The target was a DUF4939 domain-containing protein from Agaricus bisporus.

Target sequence: MATGQQILDQLNAQQNLIAQLQQQLATLQNNQAQGPPGPQGPTRAPAPQPVVNVSHIDVAKPKIFSGEGRELNVFITACKIYLELKMADREPEDKITWILSYVQGGAAESWKENIMEMIEDNEEEAPASTEELFDSL

Starting minibinder sequence: MSREEKRERRELLKKKMAEAAKQAEDIMEHFMKTGPDDEADDLFEEFTDIVIEVIKILKEIQA

Predicted structure:
């Protein structure tokens, strides 16, 4: 599987994400221009307003990273976006564990084992944030 | 957040979304001309930073 295809797949996913964010902005601007709904008629239900929340945005989970250098940037990118949309309020330890769950095989396996060992032994070198984890790749 | 602050955030968000759209076009154009290379990787990192910033601004407005 060529690195070019993974870049194209991620670009398409990020463009889809931007389109969803644009829809949320348009909804926010429409709600602002209308203000709160006025008094409703005797029978009503104005059409329900679309729910506007970044947590409802569909975002792809990262593909399994096996240590290919050409795949590294795409993997980190996919993780960062997913973390920001779906896991922003999680503790760093939970984010790190989640990232490691997508690391499997190849040259990445020994790196993952070393990271897990540092964490288990509470070494000062163990990554304390997702940025430190990514920097160690 | 005040109405003025929300307006400022919305204008910033529009600017960043336009930047993201432009960057996506630039990446695609580069990829079609040259293919994957270090410059494509750099462009992709810049795009990702903009996307994350857009997400953060939208969260602030929605909060």

All structures and outcomes described here were predicted by computation, with no experimental measurement of affinity behind them.

The first design combined I55W and Q62S in the binder's second helix and ranked far worse than the starting sequence, which remained the template. Ile55 had rested against the target's Glu84 and Leu85, while Gln62 had hydrogen-bonded to the target's Gln24 and the backbone of its Val54. The altered binder could not be placed reliably. Tryptophan may have been too bulky, or serine too short to reach those partners, but the two effects could not be separated.

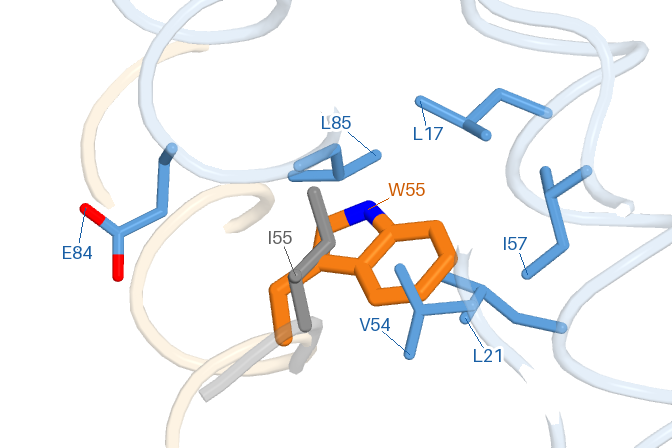
The I55W change, with the old side chain in gray, the new one in orange and target residues Leu17, Leu21, Val54, Ile57, Glu84 and Leu85 in blue. Throughout, dashed lines are the polar contacts of just the one model drawn; the text goes by what most predictions agree on, which may be fewer bonds.

T48F, also in the second helix, was predicted to destabilize the complex severely and was discarded. The binder's Thr48 had formed a hydrogen bond with the target's Gln14 and lain against its Thr77 and Ile81. Phenylalanine yielded no dependable binding arrangement, probably because its ring overfilled a space suited to a small side chain.

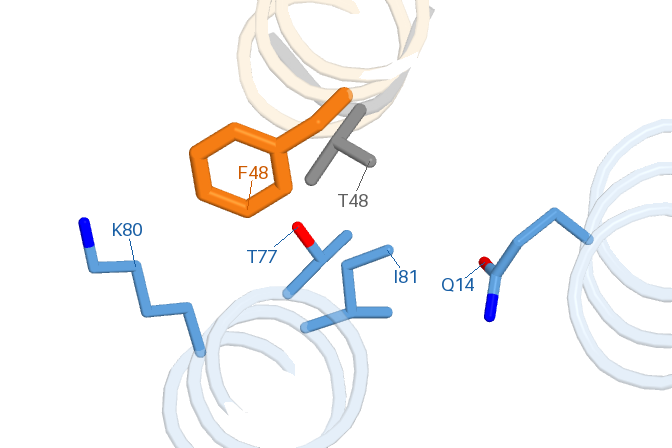
The T48F change beside target residues Gln14, Thr77, Lys80 and Ile81.

With M17F, D37E and F47H together, the modelled interface improved, and this design became the template. In the first helix, Phe17 kept methionine's contacts with the target's Leu21, Gln22 and Leu25 and also reached its Ile18, which the binder's Ala20 no longer touched. In the second helix, His47 gave up phenylalanine's contact with the target's Leu11 but hydrogen-bonded to its Gln14 and Gln15. Position 37, in the binder's loop, had no lasting contact either way. Broader hydrophobic coverage and a polar partner for the glutamines were both plausible contributors.

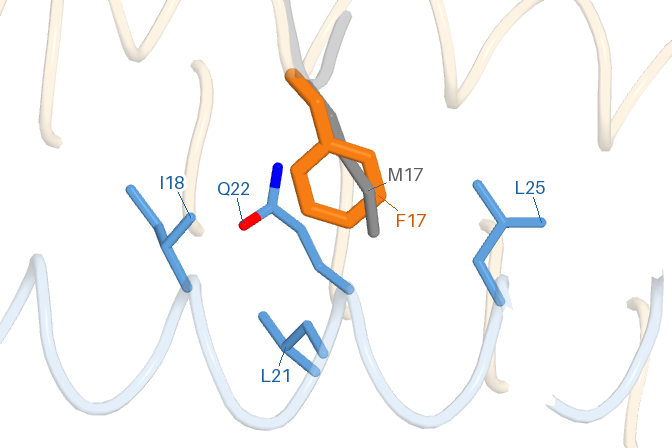
The M17F change among target residues Ile18, Leu21, Gln22 and Leu25.

M28E, in the first helix, left the ranking essentially unchanged and was not adopted. Methionine had lain against the target's Leu8 and Leu11, whereas glutamate only grazed its Leu11 and Gln15. The binder's His47 also lost its bond to that glutamine. Neither the methionine packing nor this bond therefore seemed essential.

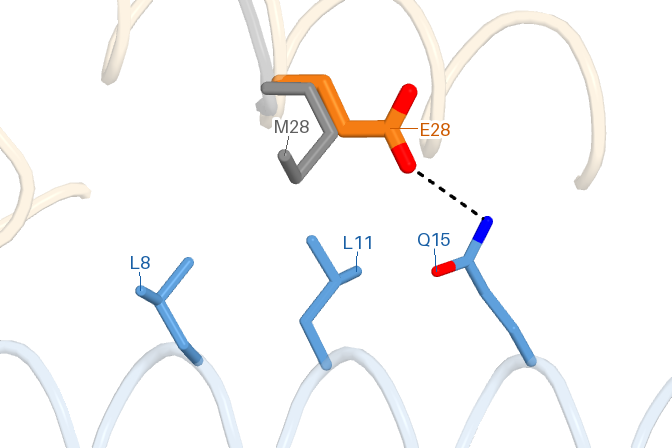
The M28E change near target residues Leu8, Leu11 and Gln15.

A design carrying F17Y, F31T and H47Y ranked worse than the template. Tyr17 gained a hydrogen bond to the backbone of the target's Leu21 but lost contact with its Ile18. Thr31, in the first helix, still touched the target's Leu8. Tyr47 replaced histidine's hydrogen bonds with a bond to the backbone of the target's Gln14 and spread onto its Ile18 and Thr77. Meanwhile, the binder's Phe44 and Thr48 lost some packing, suggesting that the larger ring at 47 disturbed its neighbours, although no change was tested alone.

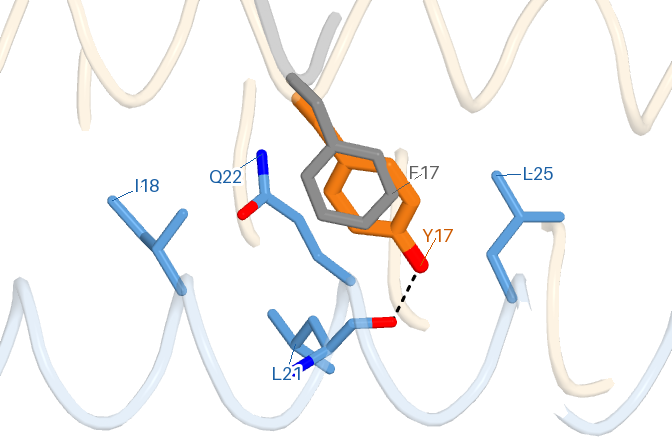
The F17Y change with target residues Ile18, Leu21, Gln22 and Leu25.

E37D with Q62N was predicted to be harmless but brought no gain, so the template stood. The shorter Asn62 lost glutamine's bonds to the target's Gln24 and Val54 and bonded instead to the backbone of its Val52. Asp37 only brushed the target's Arg70, but the binder's Asp38 and Asp41 formed salt bridges with that arginine, and its Lys59 formed one with the target's Glu84. These exchanges may have offset one another.

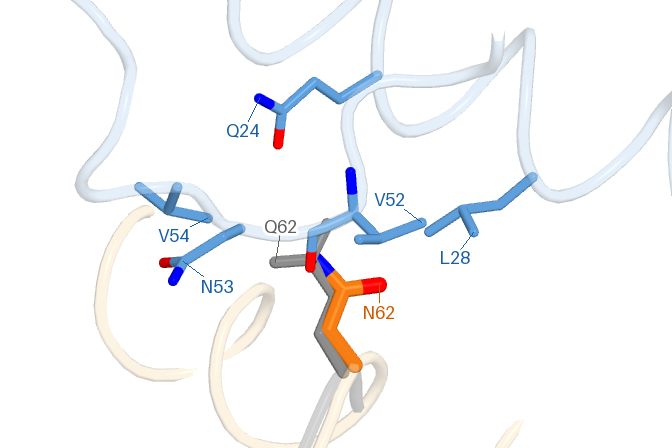
The Q62N change beside target residues Gln24, Leu28, Val52, Asn53 and Val54.

F31W ranked about level with the template and was not retained. Phenylalanine had touched the target's Leu8, and tryptophan extended this contact to its Ile7. The site evidently had room for a larger ring without rewarding it.

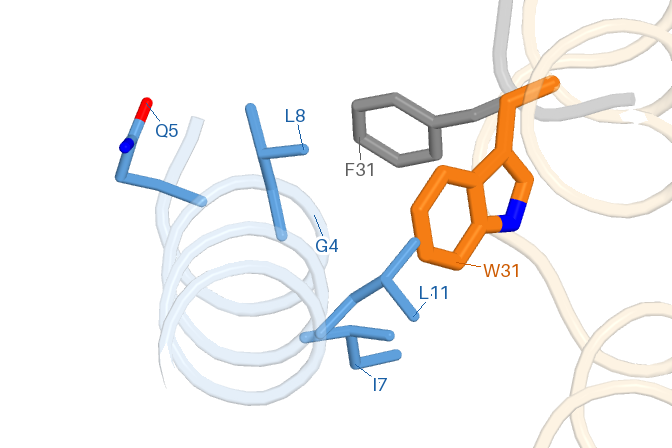
The F31W change near target residues Gly4, Gln5, Ile7, Leu8 and Leu11.

Under E45T, T48M and I61V, all in the second helix, the modelled interface deteriorated. Position 45 made only marginal contact with the target's Asn73 before and after, while Val61 settled more firmly against the target's Leu28. Met48 lost threonine's hydrogen bond to the target's Gln14 and shifted from its Ile81 towards its Lys80. Given the earlier result with phenylalanine, position 48 was the likeliest cause, and the template was kept.

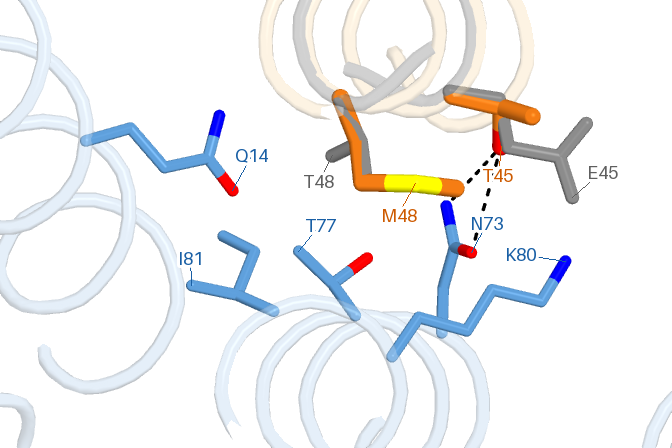
The T48M and E45T changes with target residues Gln14, Asn73, Thr77, Lys80 and Ile81.

Pairing R10W with T48Y was predicted to be very harmful. In the template, Arg10 of the first helix lay along the target's Leu25 and Gln29, and Thr48 bonded to the target's Gln14. No trustworthy complex emerged after the changes. A ring at 48 could have sufficed to cause this, as it had before, so little could be concluded about Trp10.

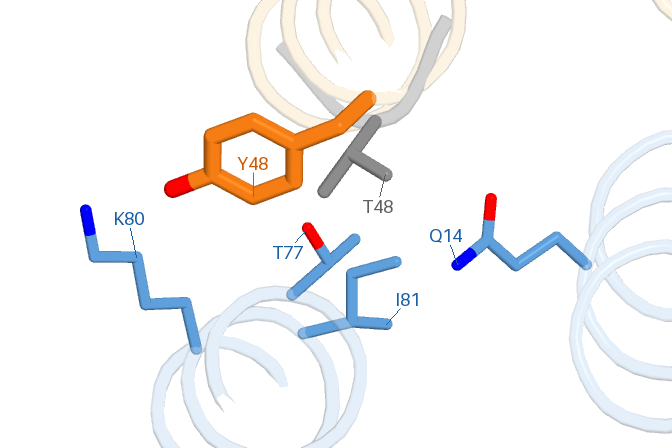
The T48Y change beside target residues Gln14, Thr77, Lys80 and Ile81.

The combination of F17Q, E37W and D41N ranked far below the template. Of the target residues that Phe17 had covered, Gln17 retained only Gln22, leaving Ile18, Leu21 and Leu25. Trp37 found no stable partner, and Asn41, in the second helix, still hydrogen-bonded to the target's Asn73, as Asp41 had done through its backbone. The lost hydrophobic packing at 17 offered the simplest explanation, though it was not isolated.

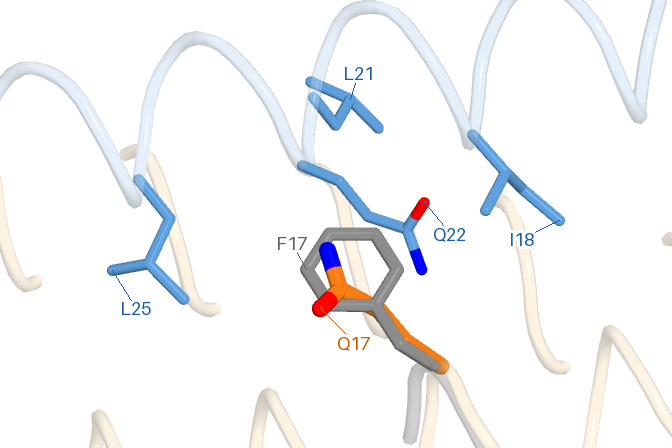
The F17Q change among target residues Ile18, Leu21, Gln22 and Leu25.

F44Y alone was predicted to destabilize the complex and was dropped. Phe44, in the second helix, had nestled among the target's Gln10, Leu11, Gln14, Val74 and Thr77. Tyrosine traded the Leu11 contact for one with the target's Ile7 and hydrogen-bonded to the same Thr77. That bond may not have repaid the cost of burying a hydroxyl group in a partly hydrophobic site.

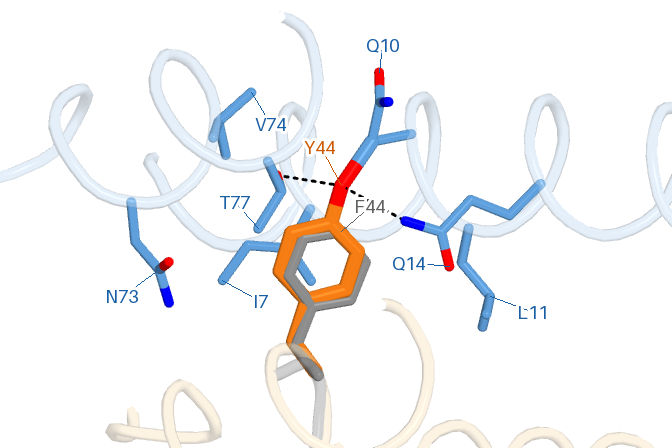
The F44Y change with target residues Ile7, Gln10, Leu11, Gln14, Asn73, Val74 and Thr77.

When F44Y was joined by F17V and E45A, the design again ranked worse. Val17 reached only the target's Gln22, and Ala45 lost glutamate's faint contact with the target's Asn73. This time Tyr44 lay against the target's Leu11, Asn73 and Val74 without a hydrogen bond. Because tyrosine had already ranked worse on its own, the cost of the smaller residue at 17 remained uncertain.

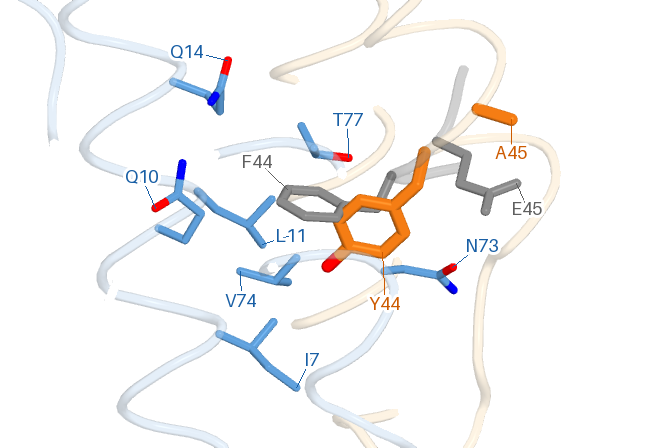
The F44Y and E45A changes near target residues Ile7, Gln10, Leu11, Gln14, Asn73, Val74 and Thr77.

R10F and F31I, both in the first helix, were together predicted to stabilize the complex, and their design became the template. Where arginine had touched the target's Leu25 and Gln29, Phe10 also covered its Leu28 and Gln32. Ile31 preserved the contact with the target's Leu8, and the binder's Lys6 came to rest on the target's Gln32. A flat, nonpolar ring over the target's leucines was the more evident gain, but the credit belonged to the pair.

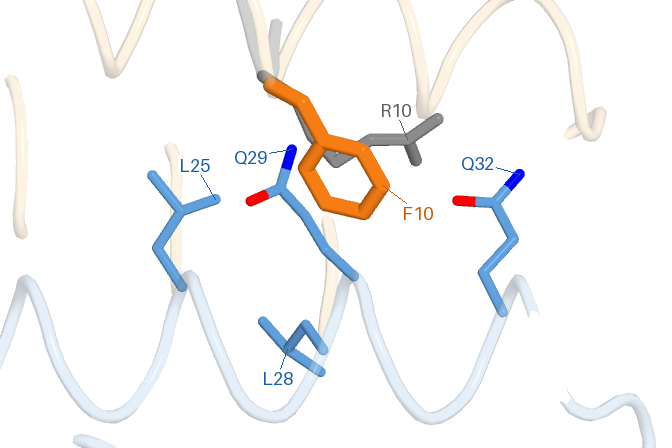
The R10F change against target residues Leu25, Leu28, Gln29 and Gln32.

D41L was predicted to be helpful on its own and was carried into the template. Asp41 had touched the target's Asn73 and bonded to it through the binder's backbone. Leucine lost that bond but kept the contact and reached the target's Ile7. Nearby, the binder's Phe44 shifted from the target's Leu11 to its Val74, while the binder's Ala24 and His47 met that leucine. Replacing a charge with a nonpolar side chain probably extended the hydrophobic cluster at this end of the interface.

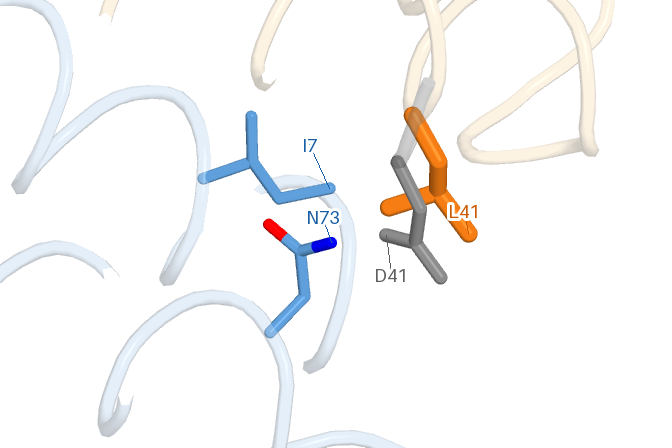
The D41L change beside target residues Ile7 and Asn73.

V51K with Q62K ranked much worse than the template, and no convincing complex was obtained. Val51, in the second helix, had sat against the target's Ile18 and Ile81, a poor environment for a charge. Gln62 had bonded to the target's Gln24 and Val54, and lysine lacks its amide's ability to both donate and accept hydrogen bonds. Either change could have been responsible.

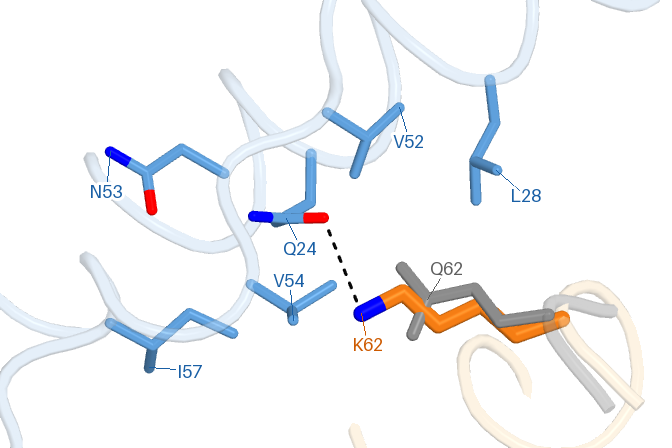
The Q62K change with target residues Gln24, Leu28, Val52, Asn53, Val54 and Ile57.

F44L made no appreciable difference to the ranking, and phenylalanine was kept. Leucine held the contact with the target's Gln10 and gained its Leu11, but left its Ile7, Val74 and Thr77. Taken with the tyrosine result, this suggested that nonpolar character mattered more here than aromaticity.

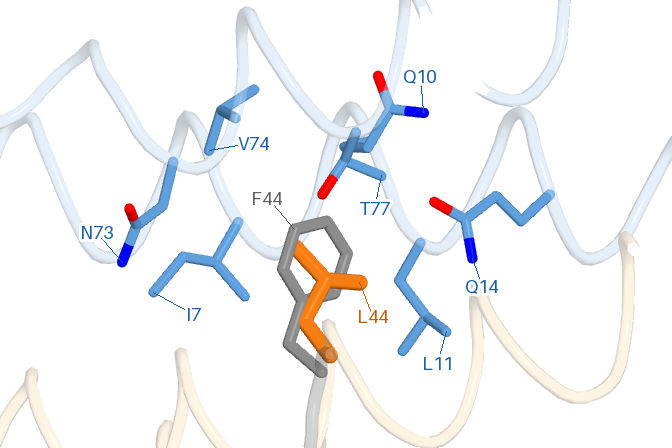
The F44L change near target residues Ile7, Gln10, Leu11, Gln14, Asn73, Val74 and Thr77.

The best design overall carried R10F, M17F, F31I, D37E, D41L and F47H. It ranked far better than the starting sequence, and its interface was predicted with confidence.

Final sequence: MSREEKRERFELLKKKFAEAAKQAEDIMEHIMKTGPEDEALDLFEEHTDIVIEVIKILKEIQA

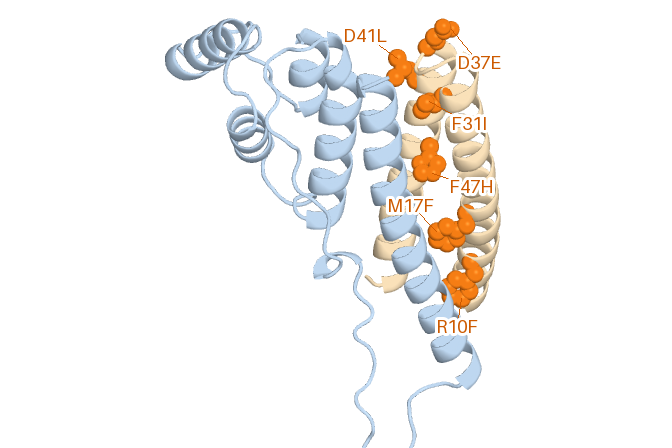
The whole final complex, with the target in pale blue, the binder in pale orange and the side chains that differ from the start as orange spheres.

The predictions favored a binder that covered the nonpolar face of the target's long first helix. Phenylalanines at binder positions 10 and 17 spanned the target's Ile18, Leu21, Leu25 and Leu28, although both arrived alongside other changes. Around the target's Ile7, leucine was preferred to aspartate at binder position 41, position 44 accepted phenylalanine or leucine, and position 31 accommodated hydrophobic residues of several sizes. The binder's Val51, Ile55 and Leu58 continued this nonpolar surface. Among polar side chains, the favored designs had histidine at 47 beside the target's Gln14, the small threonine at 48 against its Thr77 and Ile81, and an amide at 62 near the backbone of its Val52 to Val54.

The clearest features to avoid were a ring at binder position 48 and tyrosine at 44. On the weaker evidence of combined changes, the predictions also disfavored small or polar residues at 17, tryptophan at 55, lysine at 51, and serine or lysine at 62. Added hydrogen bonds and salt bridges did not by themselves ensure a better ranking, and the predicted gains generally accompanied nonpolar side chains that fitted the space available.